# Tuning a minibinder against a Salmonella caspase family protein

The starting design was a 71-residue minibinder whose first strand paired with a strand of the target, a caspase family protein from Salmonella enterica, while its second helix lay against a target helix. All structures and binding outcomes here were computed, and none was measured.

Target: MRIALIVGINYYEHGGSLHGCVNDAHEVKAVLERHDGGAVNFDCRLLTGTGPTDRVNRGELKDQIEQLFKTDADIALFYFAGHGHIEATGALLQIVGGDKLIIPFC

Starting design: MKNKKVIAFFNFHEFIDDDGGPDDKHEMRIKIIIINGKIKIEKPSKYDDDISPRKKMKKELKDIVDEEINQ

In silico complex, binder last:
Amino acid sequence: MRIALIVGINYYEHGGSLHGCVNDAHEVKAVLERHDGGAVNFDCRLLTGTGPTDRVNRGELKDQIEQLFKTDADIALFYFAGHGHIEATGALLQIVGGDKLIIPFC
Amino acid sequence: MKNKKVIAFFNFHEFIDDDGGPDDKHEMRIKIIIINGKIKIEKPSKYDDDISPRKKMKKELKDIVDEEINQ
């Protein structure tokens, strides 16, 4: 069993909206779902923030990341495209709807 | 589960509009790939338009996933 959580955020109310992150997320999903003559496919969940009425909720994203870690699977994959940076401690900070989310993947 | 593999891909974007210099505007993209809790690929760079990264990203994603499947 292979699972993926795929996140792409273009719209930010503050801090500058991006272009291409949502499309990248769709293309990652297409790559991971592909089934060919022996290729592996993933059960993918896609979260996208496209505008003021279609946003990724921080609490929902946190819950989905926790489910990704808890679900019994051979491979779990997380993809994020959007604002973010590396903290001085090495922690990876994702920016979601103007809020910060830190999840340890290390 | 003993051998659950965790892969994380981050494509971070940061708008850096330095000062009022003429056309001094750039975007920083940080690509980080973490496999089983260890950083395997990190490519911090400054660039504004490299359209080929999407094609490279798709191939790299597939190649890394295929490698982890075959272990």
């Amino acid at each position: 069993m292979r699972i993926a959580l795929i996140v792409g955020i273009n719209y930010y109310e503050h801090g500058g909206s991006l272009h291409g992150c949502v499309n990248d997320a769709h293309e990652v999903k297409a790559v991971l779902e592909r089934h060919d003559g022996g290729a592996v496919n993933f059960d993918c969940r896609l979260l996208t923030g496209t505008g003021p009425t279609d946003r990724v909720n921080r609490g929902e994203l946190k819950d989905q990341i926790e489910q990704l870690f808890k679900t019994d699977a051979d491979i779990a994959l997380f993809y994020f495209a959007g604002h973010g940076h590396i903290e001085a401690t090495g922690a990876l900070l994702q920016i979601v709807g103007g809020d910060k989310l830190i999840i340890p993947f290390c | 589960m003993k051998n659950k593999k965790v892969i994380a891909f981050f494509n971070f974007h940061e708008f850096i509009d330095d000062d009022g210099g003429p056309d001094d505007k750039h975007e920083m993209r940080i690509k980080i790939i973490i496999i089983n809790g260890k950083i395997k690929i990190e490519k911090p760079s400054k660039y504004d338009d490299d359209i080929s990264p999407r094609k490279k990203m798709k191939k790299e994603l597939k190649d890394i996933v295929d490698e982890e499947i075959n272990q």

The binder's strand, from Lys5 to His13, formed backbone hydrogen bonds along target Asp74 to Gly82. A script chose the substitutions, applying each set to the template, meaning the best design so far. Below, substituted residues are the binder's, and the residues they touch are the target's.

## The paired strand and its flanks

Step 1 was F10H+R54Y+E68M. Phe10 had packed against Phe78, Phe80, Leu92, Gln94 and Phe105, Arg54 had a salt bridge to Asp24, and Glu68 grazed Ile75. The set was predicted to hurt binding badly, and no reliable pose emerged. Putting polar histidine in a greasy patch and removing a charge pair could both have contributed.

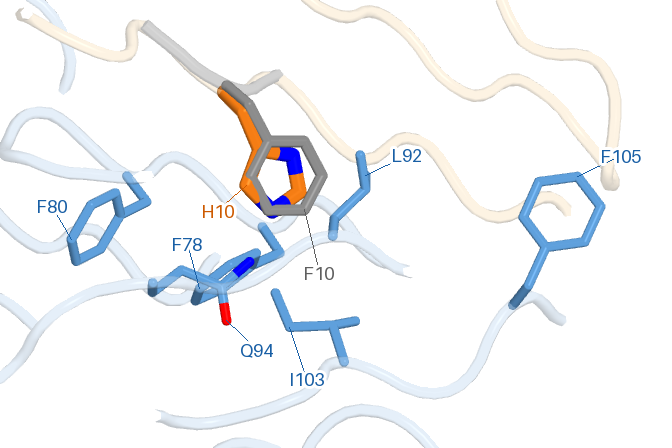
F10H near target Phe78, Phe80 and Leu92, with the old side chain gray, the new one orange and target residues blue. In every panel, a dashed line is a polar contact in that particular model; only those that persist from model to model count as bonds in the text.

Step 2 tried K5M+A8M+F10N. Lys5 had paired through its backbone with Asp74 and Ala76, Ala8 touched Phe105, and Phe10 occupied its aromatic patch. Predicted affinity fell sharply as a result, leaving no trustworthy placement. Small, polar asparagine was probably a poor replacement for the ring.

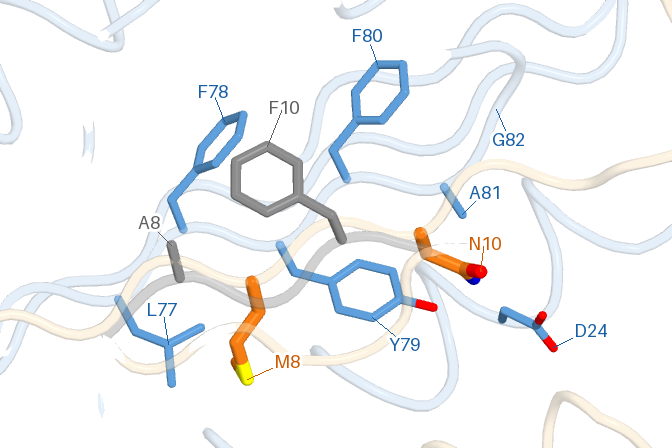
F10N and A8M, laid onto the earlier design's pose, near target Phe78, Tyr79 and Phe80.

Step 3 made K5H+F12T+M57I. Besides Lys5's strand pairing, this involved Phe12, which lay against Phe80, Gly84, His85, Leu92 and Gln94, and Met57, which touched Val28. The screen predicted much weaker binding, with no dependable pose. Threonine was likely too small to cover Phe12's site.

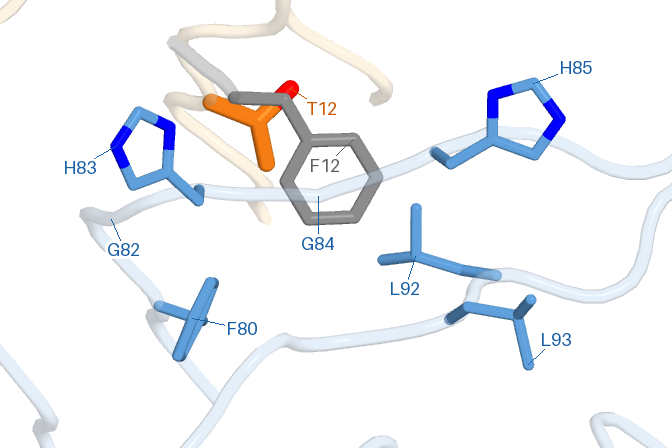
F12T near target Phe80, His85 and Leu92.

Step 4 was K4R+K58R+L61A. Lys4 had hydrogen-bonded to the backbone of Leu68, Phe69 and Thr71, Lys58 met Glu27 and Val31, and Leu61 rested on Val28 and Leu32. With these applied, predicted binding went far down and the docking became uncertain. Both arginines preserved charge, so the lost leucine bulk is a plausible suspect.

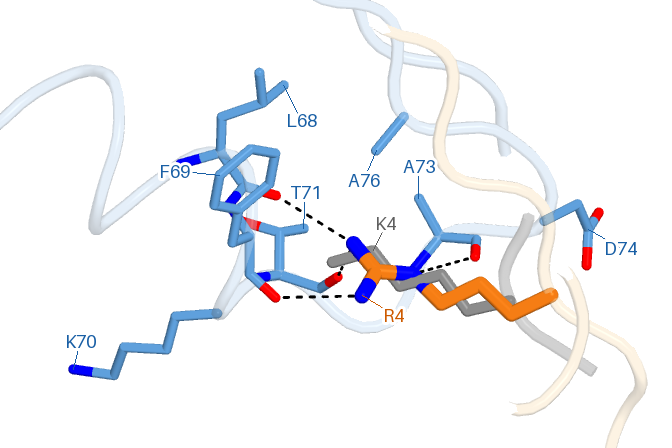
K4R near target Leu68, Phe69 and Thr71.

Step 5 combined K5R+A8L+E14K, where Lys5 had paired with the target strand, Ala8 touched Phe105 and Glu14 brushed His83 and Gly84. Relative to the template, the modelled interaction was weaker. Arg5 kept the pairing, Leu8 reached Phe69 and Phe78, and Lys14 grazed Leu18. Binder Phe10 lost Phe105, so the leucine may have disturbed neighboring packing.

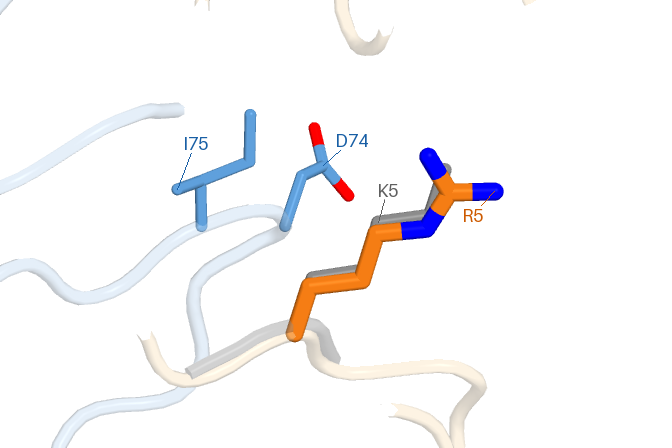
K5R beside target Asp74 and Ile75.

Step 6 introduced K4I+N11Y+G37L. Lys4 had its bonds to the target backbone, Asn11 paired with Phe80 and Gly82 while touching Ala81, and Gly37 skimmed Phe105 and Cys106. Evaluation predicted serious harm to binding and gave no credible pose. Isoleucine cannot make lysine's side-chain hydrogen bonds, and tyrosine may have crowded position 11.

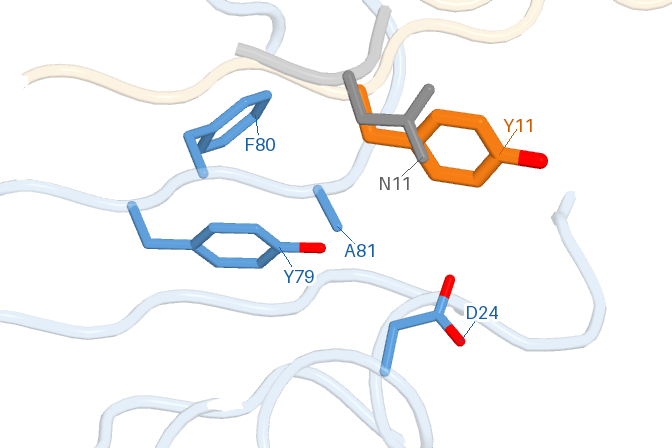
N11Y near target Tyr79, Phe80 and Ala81.

Step 7 was K4L+A8L+H13F. Lys4 and Ala8 had their original contacts, while His13 touched Leu18 and Cys21 and hydrogen-bonded to the backbone of Gly82 and His83. Much of the predicted affinity was lost, along with any settled pose. Stripping polar groups from both ends of the strand may have been responsible.

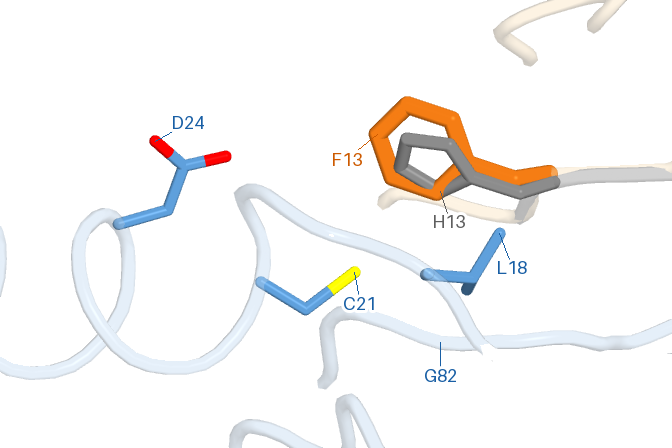
H13F near target Leu18, Cys21 and Gly82.

Step 8 tested M1R+I7Y+L61V. Met1 had no stable partner, Ile7 sat on Leu77 within the paired strand, and Leu61 touched Val28 and Leu32. The screen predicted weaker binding. Arg1 stayed free and Tyr7 added Ile75, but Val61 traded its helix contacts for Tyr79. As with alanine, a shorter side chain at 61 seemed to fit less well.

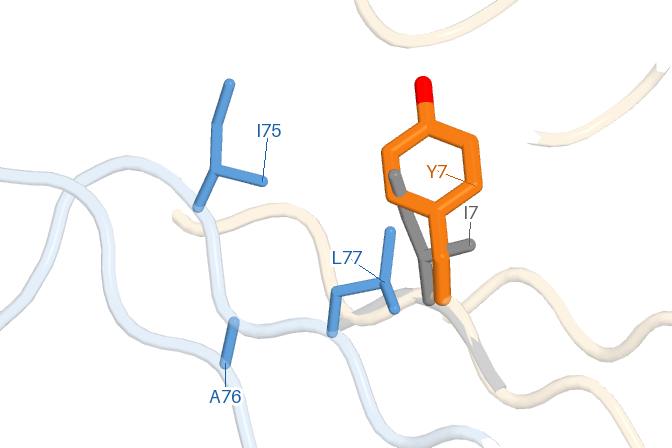
I7Y near target Ile75, Ala76 and Leu77.

Step 9 made A8I+H13Q+E14S. Ala8 had touched Phe105, His13 lay by Leu18, Cys21 and Gly82, and Glu14 was barely engaged. When these were applied, computed binding went down. Ile8 met Phe78, Gln13 retained histidine's hydrogen bonds, and Ser14 brushed His83. Binder Phe10 and Phe12 both lost target Leu92, suggesting disrupted aromatic packing.

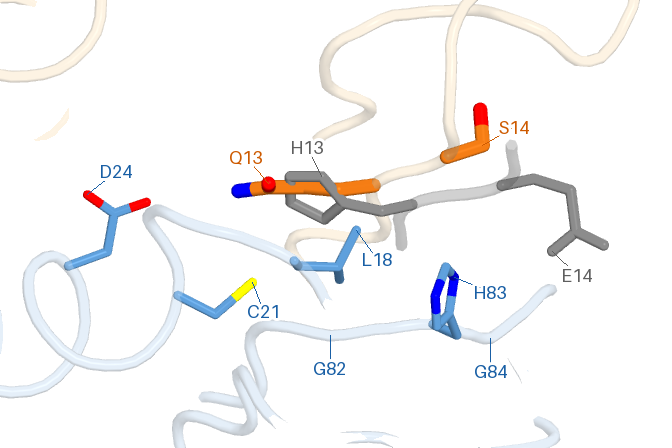
H13Q and E14S near target Leu18, Cys21, Gly82 and His83.

## The N-terminal loop and the strand's side chains

Step 10 was N3P+A8K+D18K. Asn3 had only grazed Asp74, Ala8 touched Phe105, and Asp18 had no steady contact. The predicted interaction was stronger than the template's, so this design became the new template. Pro3 packed on Phe69 and Ala76, Lys8 lay along Phe69 and Ile103 and hydrogen-bonded to the Pro104 backbone, and Lys18 stayed free. Binder Lys4 exchanged its earlier bonds for backbone pairing with Ala73 and a salt bridge to Asp74. Proline may have stiffened the loop, while lysine offered a greasy stem with a polar tip, but neither was tested alone.

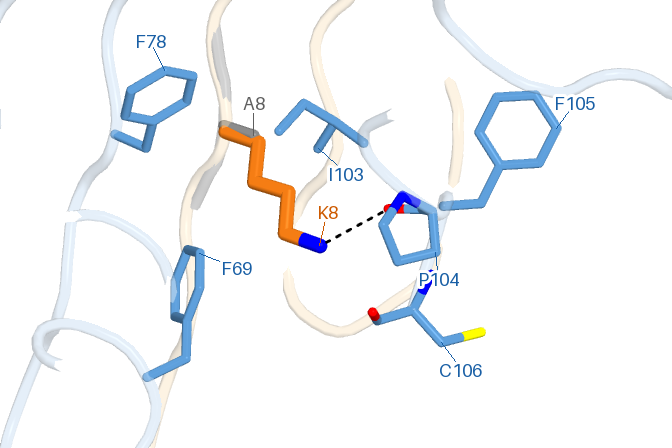
A8K near target Phe69, Ile103 and Pro104.

Step 11 tried F10Y+F15M+E27K. In this template Phe10 touched Phe78 and Ile103, Phe15 covered Gly16, Ser17 and Leu18, and binder Glu27 brushed Leu18 and His19. The set was predicted to neither help nor hurt binding and was not kept. Tyr10 also reached Phe80 and Leu92, Met15 moved to His83, and Lys27 had no partner. Unlike histidine or asparagine, tyrosine preserved the six-membered ring this patch appeared to favor.

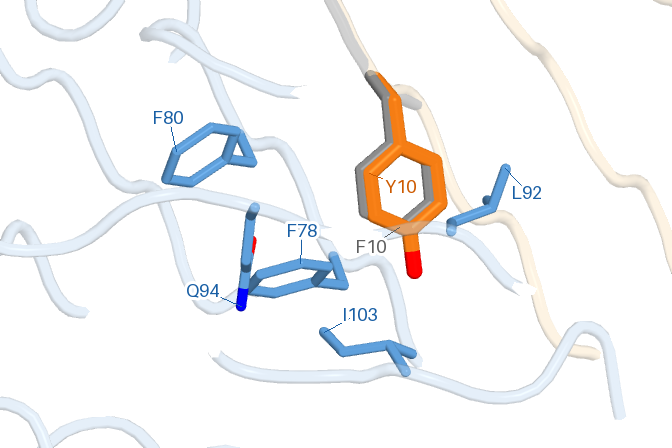
F10Y near target Phe78, Phe80, Leu92 and Ile103.

Step 12 was I7L+F9L+E68K. Ile7 had packed on Ile75 and Leu77, Phe9 on Tyr79, and Glu68 lightly on Ile75. Predicted affinity dropped steeply. Both leucines kept their backbone pairing, Leu7 and Lys68 lost Ile75, and Leu9 touched Leu77 and Tyr79. These modest contact changes do not explain so large a loss.

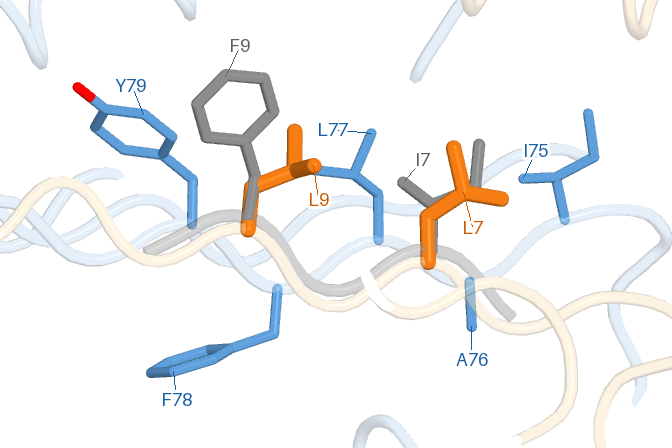
I7L and F9L near target Ile75, Leu77 and Tyr79.

Step 13 combined N11T+E27M+I34L. Asn11 had hydrogen-bonded to Tyr79 and touched Ala81, binder Glu27 was peripheral, and Ile34 sat on Phe105. The screen predicted essentially unchanged binding, and the template stayed. Thr11 kept the Tyr79 bond, Met27 grazed Leu18, and Leu34 still met Phe105, so similar side chains probably did similar jobs.

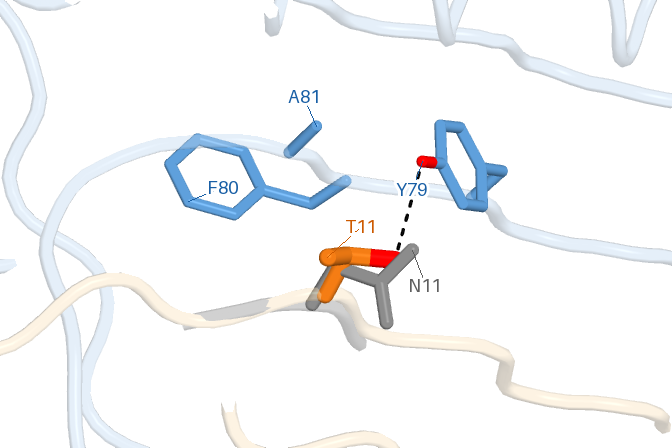
N11T near target Tyr79, Phe80 and Ala81.

Step 14 made K2V+V6I+K8W. Lys2 had skimmed Phe69 through Ala73, Val6 touched Phe69, and Lys8 bonded to the Pro104 backbone. With these applied, expected binding went down. Val2 and Ile6 changed little, while Trp8 packed on Ile65, Phe69, Phe78 and Ile103. The added packing apparently did not repay the lost hydrogen bond.

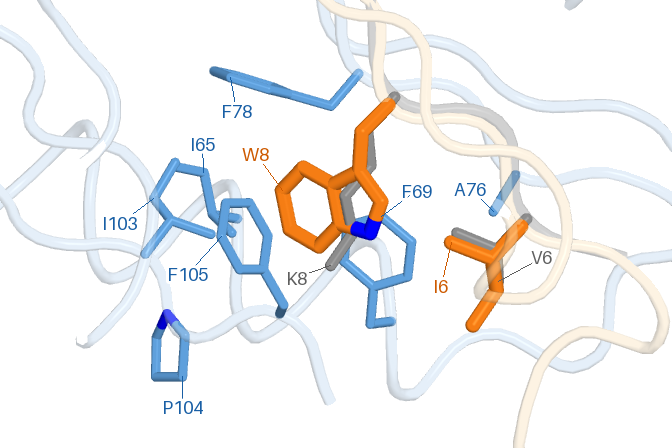
K8W and V6I near target Ile65, Phe69, Phe78 and Ile103.

Step 15 was P3N+I39E+I51P. Pro3 had rested on Phe69 and Ala76, Ile39 on Phe105, and Ile51 on nothing consistently. Relative to the template, the modelled interaction was far weaker. Asn3 merely brushed Asp74, Glu39 and Pro51 had no stable partners, and binder Lys4 lost its salt bridge. Removing nonpolar contacts at both 3 and 39 likely mattered.

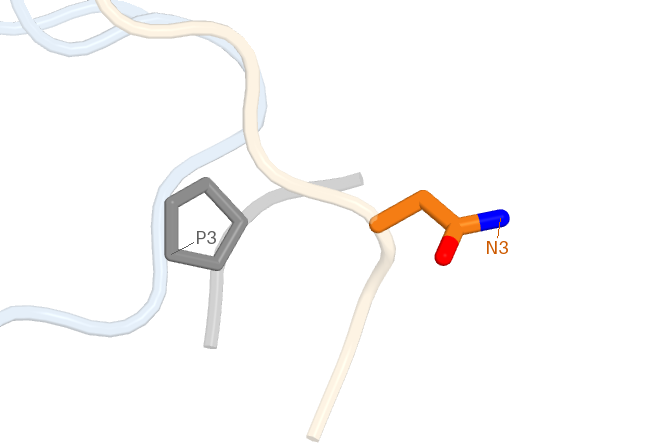
P3N, with the old binder laid onto the new pose and no target residue close enough to draw.

## The helix face and the strand beside it

Step 16 tested K8F+R54Y+M57I. Lys8 had its Pro104 bond, Arg54 its Asp24 salt bridge, and Met57 touched Asp24 and Val28. This was predicted to hurt binding severely. Phe8 packed on Phe69, Phe78 and Ile103, Tyr54 on Gly20 and Asp24, and Ile57 on Tyr79. Neither ring replaced the polar interaction it removed, a likely cost.

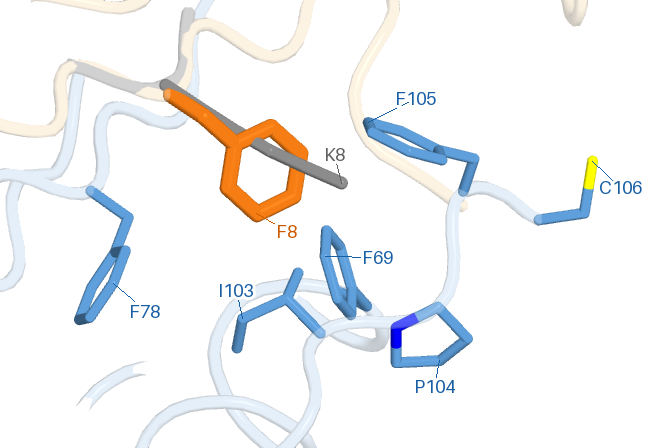
K8F near target Phe69, Phe78, Ile103 and Pro104.

Step 17 was N11I+E14S+K58L. Asn11 had bonded to Tyr79, Glu14 had no steady contact, and Lys58 touched Val31 and formed a salt bridge with target Glu27. Predicted affinity was gained, and this design became the template. Ile11 packed on Tyr79 and Ala81 with its backbone pairing intact, Leu58 lay on Glu27 and Val28, and Ser14 brushed His83. Binder Met57 also reached Tyr79. Better nonpolar packing between strand and helix may have outweighed the lost polar contacts, though no substitution was isolated.

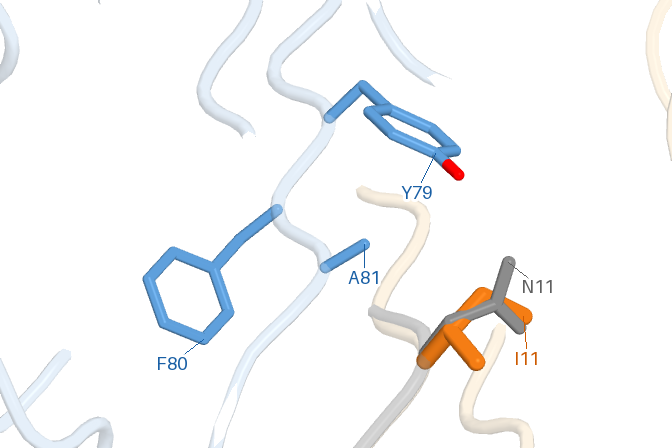
N11I near target Tyr79, Phe80 and Ala81.

Step 18 tried P3Q+I7T+F12Q. Pro3 had touched Phe69, Ala73 and Ala76, Ile7 sat on Ile75 and Leu77, and Phe12 filled the site by Phe80 and Leu92. The screen predicted far weaker binding, so the set was dropped. The pose shifted: Gln3 lost contact, Thr7 paired with Asp74 and Ala76, and Gln12 hydrogen-bonded to Leu93 and Gln94. Without the nonpolar side chains, the strand seemed to slip out of register.

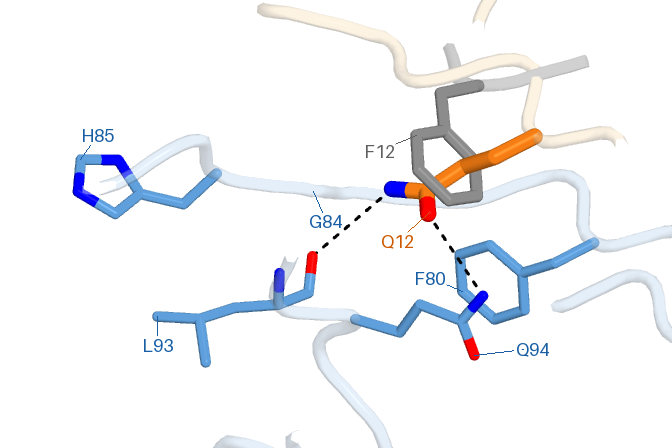
F12Q near target Phe80, Leu93 and Gln94, with the old binder laid onto the new pose.

## The complete interface

The best design came from step 17 and carried N3P+A8K+N11I+E14S+D18K+K58L. Its interface was confidently modelled, and it was predicted to bind far better than the start.

Final design: MKPKKVIKFFIFHSFIDKDGGPDDKHEMRIKIIIINGKIKIEKPSKYDDDISPRKKMLKELKDIVDEEINQ

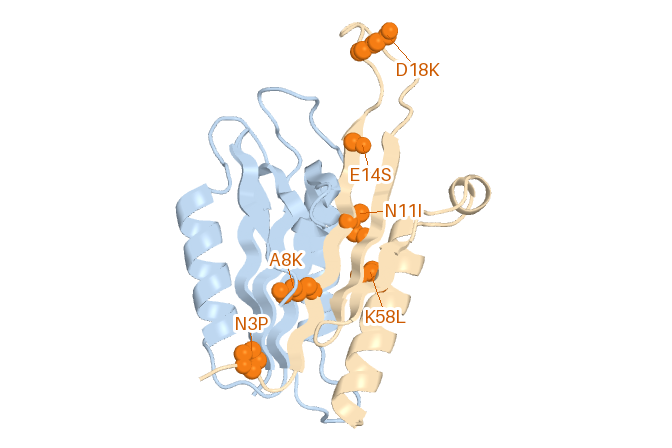
The final complex, with the target pale blue, the binder pale orange and side chains differing from the start as orange spheres.

Because substitutions always came in groups, the preferences at single positions are inferences. The predictions favored a binder strand paired with target Ala73 to Gly82, carrying Ile7 against Ile75 and Leu77, Phe9 against Tyr79, and compact, nonpolar Ile11 against Tyr79 and Ala81. They favored phenylalanine or tyrosine at binder position 10 and phenylalanine at 12, covering target Phe80 and Leu92, with His13 retained beside Cys21.

At the edges, the favored binder residues were Pro3 on target Phe69, Lys4 by Asp74, and Lys8 reaching the backbone from Pro104 to Cys106. On the helix, they were Arg54 opposite target Asp24, with Met57, Leu58 and Leu61 around Val28. The predictions argued against small or polar replacements at binder positions 3, 7, 10 and 12, purely hydrophobic side chains at 4 and 8, tyrosine at 11 or 54, and anything shorter than leucine at 61.